Student: The target is the ATP synthase F1 complex delta/epsilon subunit N-terminal domain-containing protein from unclassified Candidatus Saccharibacteria.

Target sequence: MRPTKTIGVKIYSPSKVYFDGQALTFSAVNDTGPFDILPRHKNFMSLLRPCNIRIRKPDNLEFVLPISRGVLHVKQDKVTVFLDI

Starting nanobody, numbered sequentially along the chain: QVQLVESGGGSVQAGGSLRLSCVASGDTSGINTVGWFRQAPGKEREGVAALAIDVDKTYYADSVKGRFTVSLDNAKNTVYLQMNSLKPEDTALYYCAATDYSGVNLLAEEEYDYWGQGTQVTVSA

Predicted complex (target, then binder):
């Protein structure tokens, strides 16, 4: 049985860091609809539409951040979101 | 190398239930995602259900939500698809699939590297 894996998530704008930590899942919305980023995700870039970003943390508590738009980048279990709030 | 073998298909009347099994063998330690697909005659193969193993999260096609349940028995290296309230429209060849990593759409067949041979499910009116 494999150990549970996490992804690193950083959400920021030019003036503020909104989240910087580990997550079990990251959820958001793009032009194709709702989607999730999970551990061992393929490389991916996307424009985000207005949504509530939802992050399930390793303690199973949820962090929620309402956004208007942003740019998401996923590589090597790291999720980076740059916001234009 | 990963080998997948489906079983449990058969004929059933509408409203009935079947449970499909998919036994994985070979080097399964890297498998992160498993999925079930189906192909009716003359139609494109479509994703039915998927399980992201590390986070125990499931995904279902709208056409089967509430009726189908995907699950995993780690001790047996076996993935199940419980199909309830079956309809004639569920008649298809059902495939098990697996891959080492996840993508954005776990119901897309392009995300999967390993495939079984399929097991037939026929639902009569």
């Amino acid at each position: 049985m494999r150990p549970t894996k996490t992804i690193g998530v950083k959400i920021y704008s030019p003036s503020k860091v909104y989240f910087d930590g580990q997550a079990l899942t990251f959820s958001a919305v793009n032009d194709t609809g709702p989607f999730d980023i999970l551990p061992r995700h393929k490389n991916f870039m996307s424009l985000l539409r207005p949504c509530n970003i939802r992050i399930r943390k390793p303690d199973n508590l949820e962090f929620v951040l309402p956004i208007s738009r942003g740019v998401l980048h996923v590589k090597q279990d790291k999720v980076t979101v740059f916001l234009d709030i | 190398q990963v080998q997948l073998v489906e079983s449990g298909g058969g004929s059933v009347q509408a409203g009935g239930s079947l449970r499909l099994s998919c036994v994985a063998s070979g080097d399964t330690s890297g498998i992160n995602t498993v999925g079930w697909f189906r192909q009716a005659p003359g139609k494109e193969r479509e994703g039915v259900a998927a399980l992201a193993i590390d986070v125990d999260k499931t995904y279902y096609a709208d056409s089967v939500k509430g009726r189908f349940t995907v699950s995993l028995d780690n001790a047996k290296n076996t993935v199940y698809l419980q199909m309830n309230s079956l309809k004639p429209e569920d008649t298809a060849l059902y495939y098990c699939a697996a891959t080492d990593y996840s993508g954005v759409n776990l119901l897309a067949e392009e995300e999967y590297d390993y495939w079984g041979q399929g097991t037939q499910v026929t639902v009569s009116a």

All effects on binding are predictions from computer-modelled interfaces, not measurements.

How does a candidate with the binder edits S29I and V104G fare?

Tutor: It is predicted to bind worse than the start, which remains the incumbent. CDR1 gains a hydrophobic side chain and CDR3 loses one, but neither design has a reliable placement on the target, so contacts cannot explain the difference.

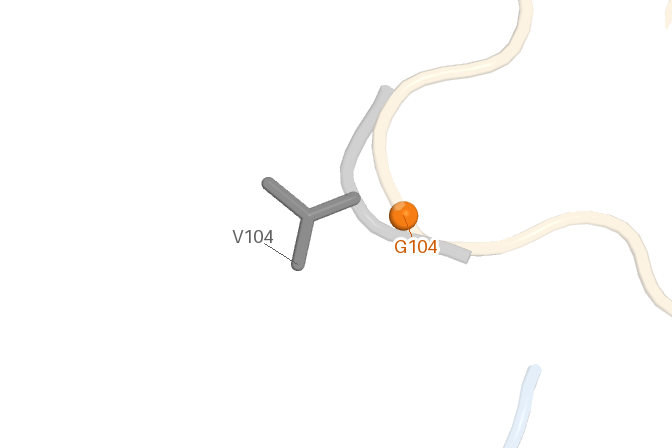
V104G, with the old binder laid onto the new pose and no target residue near enough to draw; close-ups show old side chains in gray, new ones in orange and target residues in blue. Only one of the repeated predictions is pictured each time, with dashes for its possible hydrogen bonds; the text goes by what most predictions agree on, which may be fewer bonds.

Student: What about G30S in CDR1?

Tutor: It is predicted to be neutral and is not kept. Serine adds a hydroxyl and restricts the backbone, but how the nanobody docks remains uncertain.

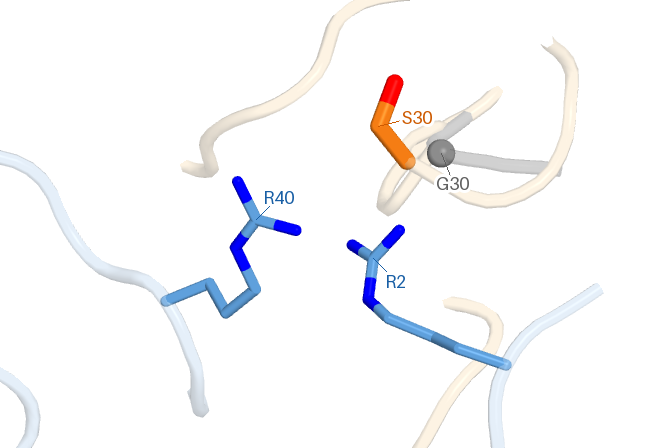
G30S, with target R2 and R40.

Student: And Y101I with V104I in CDR3?

Tutor: The calculation favors this candidate, which becomes the incumbent. A credible binding arrangement now appears, with binder I101 against target K42 and binder I104 against target F35 and F44. Isoleucine is a carbon larger than valine and may reach those aromatic rings better, though either edit could be responsible.

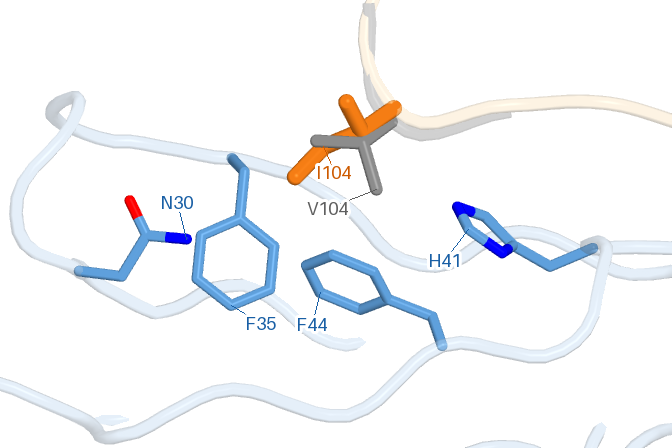
V104I, with target N30, F35, H41 and F44.

Student: What do V55F and K57N do in CDR2?

Tutor: They are predicted to be very damaging, and the incumbent stays. Binder V55 nestles against target L24, T25 and P39, its backbone hydrogen-bonding to target R56, while binder K57 forms a salt bridge with target D36. The candidate has no dependable placement. Phenylalanine may be too bulky here, and asparagine cannot supply the charge.

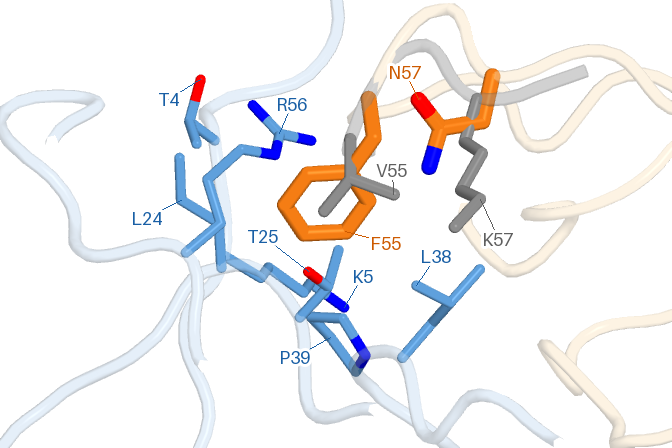
V55F and K57N, with target residues including L24, T25, P39 and R56.

Student: Suppose the edits are I53T and V55G.

Tutor: That candidate is expected to be a much weaker binder and is dropped. Its docking is unresolved. Binder I53 only grazes target R2 in the incumbent, so the likelier cost is stripping away the valine that fits against target L24, T25 and P39.

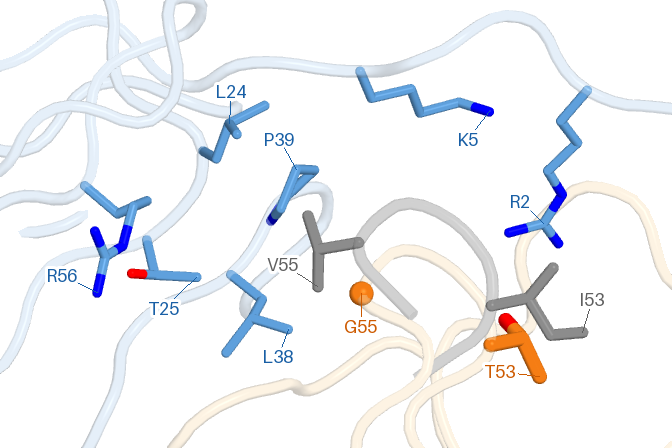
V55G and I53T, with target residues including R2, L24, T25 and P39.

Student: How about T28I, S29D, G30S and D100E together?

Tutor: They are predicted to be helpful, and all four carry forward. In CDR1, I28 now brushes target R2, and D29 turns a glancing contact into a hydrogen bond from its backbone to that arginine. Binder S30 retains a backbone bond to target R40, which binder E100, like the aspartate before it, only skims. Elsewhere, binder N32 gains a bond to the backbone of target P39, while binder Y59 loses its packing on target L38. Extra negative charge may suit these arginines, but no single edit can be credited.

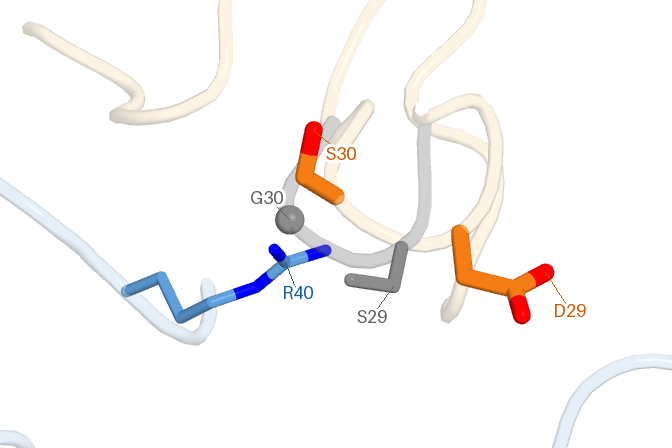
G30S and S29D, with target R40.

Student: What happens with G103W in CDR3?

Tutor: The calculation strongly disfavors it, so glycine stays. The backbone of binder G103 hydrogen-bonds to target H41, and with tryptophan no convincing complex emerges. The loop probably lacks room for the large ring, or needs glycine's backbone freedom.

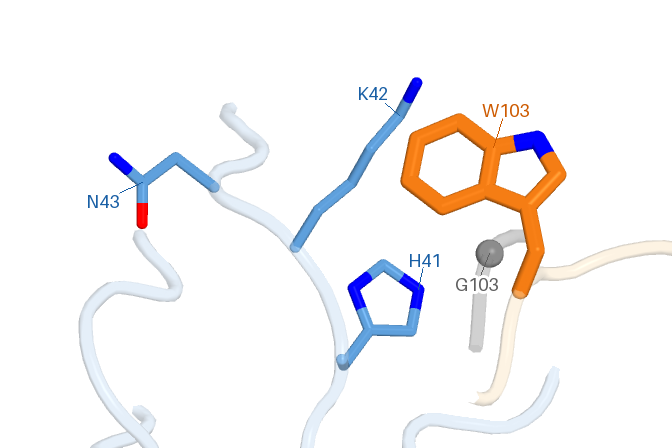
G103W, with target H41, K42 and N43.

Student: And L106I, further along that loop?

Tutor: This edit is predicted to be advantageous and joins the incumbent. Both side chains make only slight contact with target L38, so the contacts do not explain the gain. Branching nearer the backbone might help shape the loop.

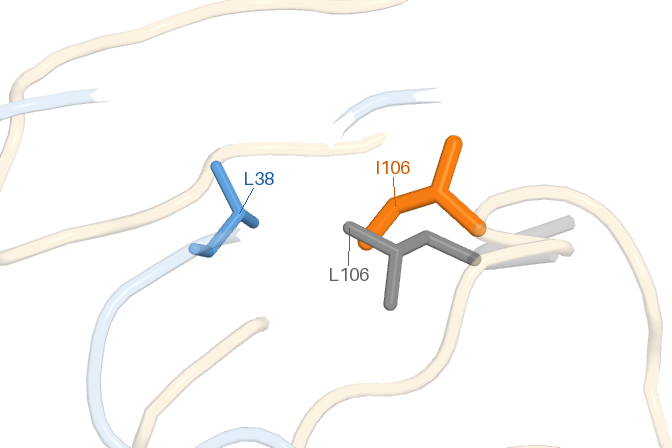
L106I, with target L38.

Student: What does T33D do in CDR1?

Tutor: It is predicted to be harmful and is left out. Either residue just grazes target L38, but the surrounding hydrogen bonds shift. Binder I31 and S102 lose bonds to target R40 as binder N32 gains one, and a backbone bond to target H41 passes from binder I104 to G103. A charge beside leucine may be unwelcome.

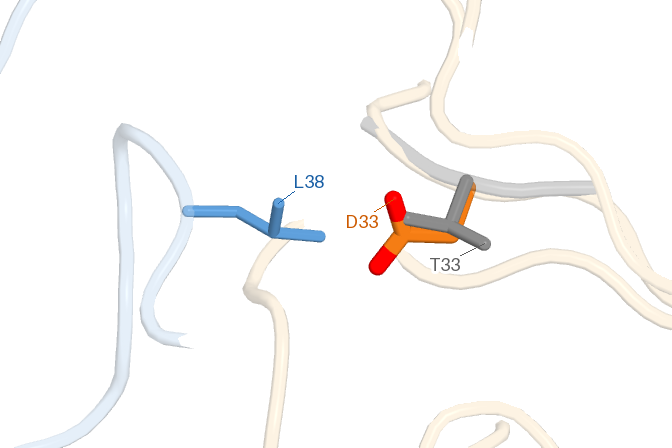
T33D, with target L38.

Student: What about T33I with D54G?

Tutor: The pair is predicted to bind better and makes the new incumbent. Binder I33 still only brushes target L38. In CDR2, D54 gives up salt bridges to target R2 and R40 and packing on K5, leaving a glycine that lightly touches target P3 and K5. The CDR1 backbone also loses some bonds to those arginines. In exchange, binder I28 and I31 settle against target M1, and binder I53 against target P3. This nonpolar packing plausibly outweighs the polar losses, though the two edits' shares are unknown.

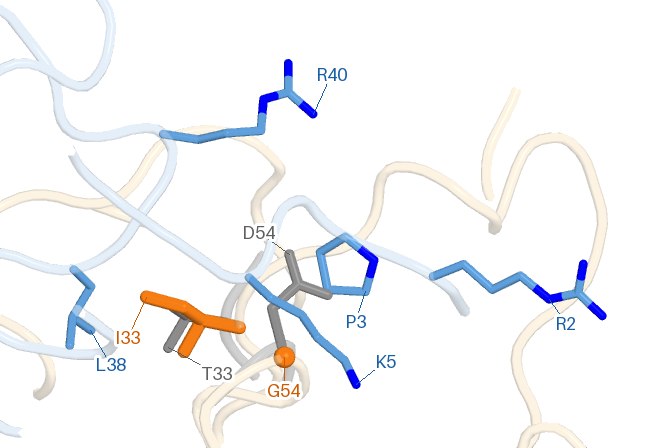
D54G and T33I, with target R2, P3, K5, L38 and R40.

Student: How do I53W and I101D fare?

Tutor: They are disfavored by the calculation, and neither is kept. Binder W53 lies against target R2 instead of M1 and P3, and binder I28, I31 and N74 all lose their hold on M1. Binder D101 still rests on target K42, without a salt bridge. New contacts, including a salt bridge from binder D29 to target R2, apparently fail to repay the lost packing.

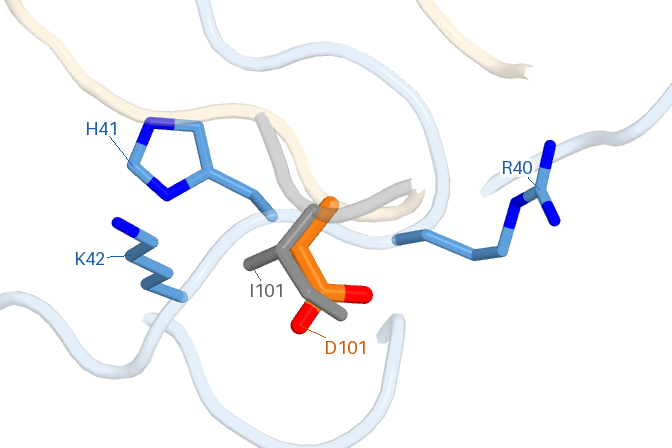
I101D, with target R40, H41 and K42.

Student: And I28L with V55T?

Tutor: A weaker binder is expected, so the incumbent stands. Binder L28 still meets target M1, and binder T55 keeps valine's contacts, but binder I53 loses its packing on target P3. Threonine resembles valine in shape, so its hydroxyl may be a poor match beside target L24 and P39. The leucine could also contribute.

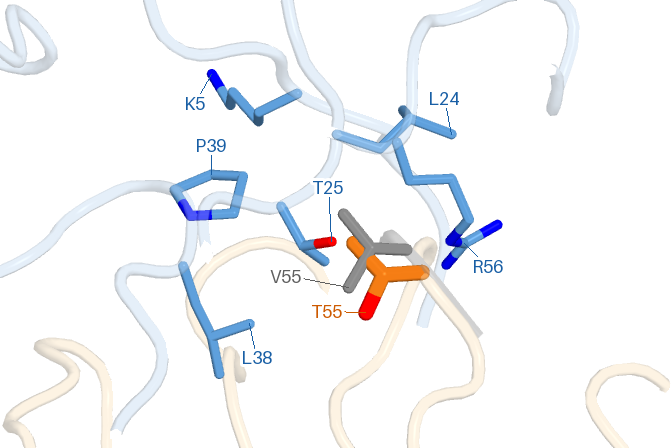
V55T, with target residues including L24, T25, P39 and R56.

Student: What comes of N32E, I101Y, S102Y and I106M?

Tutor: This candidate is predicted to bind far worse and is discarded. It cannot be placed reliably. In the incumbent, binder S102 hydrogen-bonds along the target backbone from P39 to K42, and binder N32 touches target P3 and bonds to P39. Larger side chains probably cannot reproduce these close fits, although the edits facing target K42 and L38 may matter too.

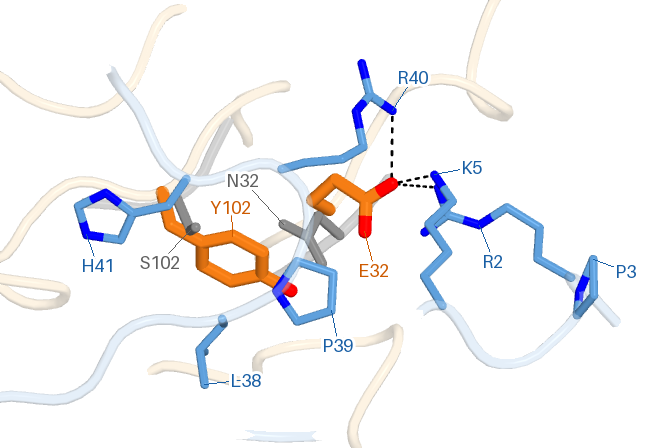
S102Y and N32E, with target residues including P3, P39, R40 and H41.

Student: What about I31Y, S102V, G103N and I104Y?

Tutor: Together they are predicted to be severely damaging, and none carries forward. Again the docking is uncertain. Valine lacks the hydroxyl with which binder S102 grips the target backbone, and asparagine may crowd the neighboring glycine's place. The tyrosines could overfill the spots where isoleucines meet target M1, F35 and F44. These effects cannot be separated.

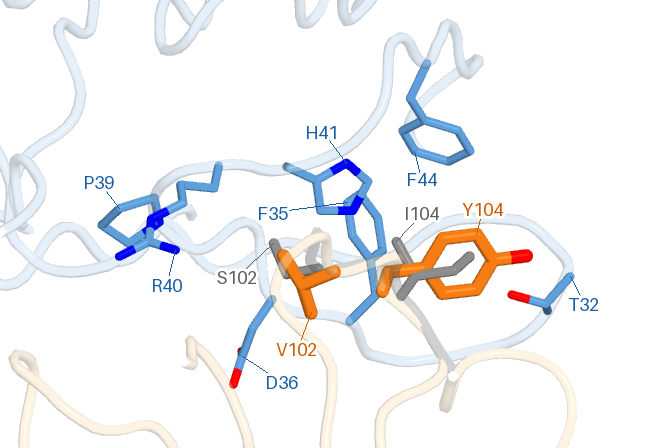
S102V and I104Y, with target residues including F35, P39, R40, H41 and F44.

Student: How does the combination G54D, E100D, I101Y and E111D do?

Tutor: It is strongly disfavored by the calculation, leaving the incumbent in place. Binder D54 regains a salt bridge to target R2, and binder Y101 lies against target R40 and K42. Binder D100 still skims R40, and binder D111 preserves the salt bridge to K42. However, binder I28, I31 and I53 all lose their packing on target M1, again suggesting that it is worth more than an added charge pair.

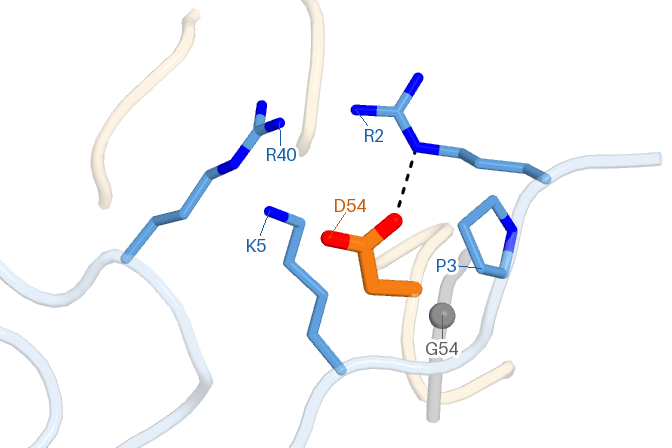
G54D, with target R2, P3, K5 and R40.

Student: And I28V, S30K, N32D and E100R?

Tutor: This is expected to be a far weaker binder and is set aside. Binder D32 forms salt bridges with target R2 and R40, but binder V28 leaves target M1, and binder K30 has no stable contact. Binder R100 brings a positive charge up to target R40, probably causing repulsion, while binder S102 loses bonds to the backbone of target P39 and R40.

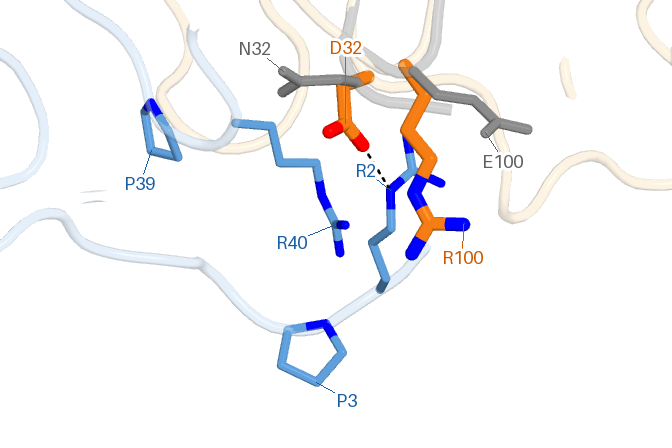
N32D and E100R, with target R2, P3, P39 and R40.

Student: What does D56N do in the binder's CDR2?

Tutor: It is predicted to be tolerated, with no clear gain, so aspartate stays. Both residues only brush target R56, which suggests that this charge contributes little.

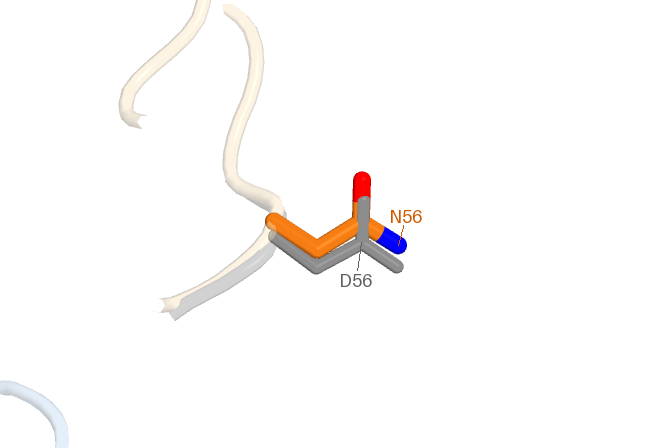
D56N, with no target residue near enough to draw.

Student: How about D29I with I106L?

Tutor: The pair is predicted to bind worse and is not adopted. Binder D29 shares a backbone-to-backbone hydrogen bond with target R2, whereas isoleucine merely grazes target M1, R2 and P3. Binder S102 and I104 lose bonds to target H41, though binder G103 gains one and I104 gains packing there. Binder L106 still just touches target L38, but it reverses an edit favored on its own, so D29I cannot take all the blame.

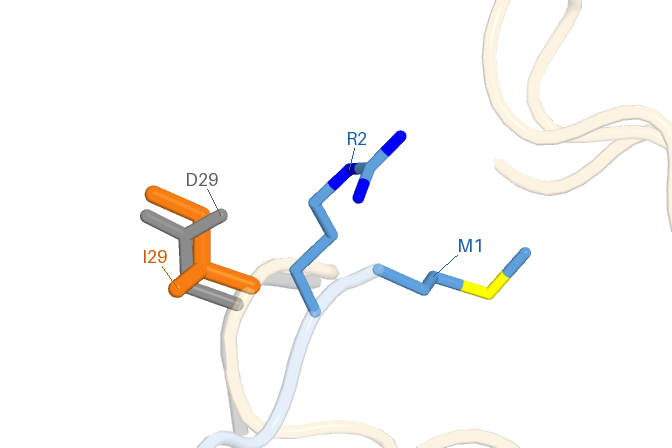
D29I, with target M1 and R2.

Student: Which design is best overall?

Tutor: The incumbent carrying T28I, S29D, G30S, T33I, D54G, D100E, Y101I, V104I and L106I. It is predicted to bind far better than the start, with a confidently modelled interface.

Its sequence is: QVQLVESGGGSVQAGGSLRLSCVASGDIDSINIVGWFRQAPGKEREGVAALAIGVDKTYYADSVKGRFTVSLDNAKNTVYLQMNSLKPEDTALYYCAATEISGINILAEEEYDYWGQGTQVTVSA

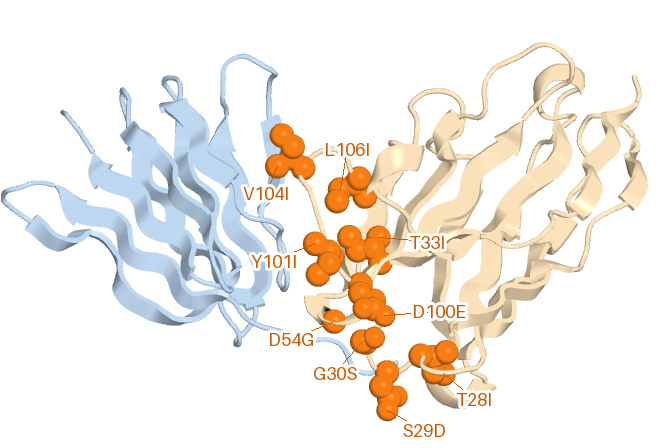
The whole final complex, with the target in pale blue, the binder in pale orange and side chains that differ from the start as orange spheres.

Student: What does this target want from a binder?

Tutor: The predictions favor medium-sized aliphatic side chains at three patches: binder I28, I31 and I53 around target M1 and P3, binder V55 against target L24, T25 and P39, and binder I104 on target F35 and F44. Isoleucine is also preferred to leucine at binder position 106, despite little contact.

Along the target loop from P39 to K42, they favor small hydrogen-bonding residues, namely binder S102 and N32, with glycine at 103. Binder I101 and E111 meet target K42 with packing and a salt bridge respectively, while binder K57 and Y59 engage target D36.

The calculation disfavors tryptophan at binder position 103 and aspartate at 33. With less certainty, because the edits come in groups, it also argues against aromatic bulk at 53, 101, 102 or 104, replacing V55, and putting positive charge beside target R40. Added salt bridges to the target's arginines appear to be a poor trade whenever packing on its M1 is lost.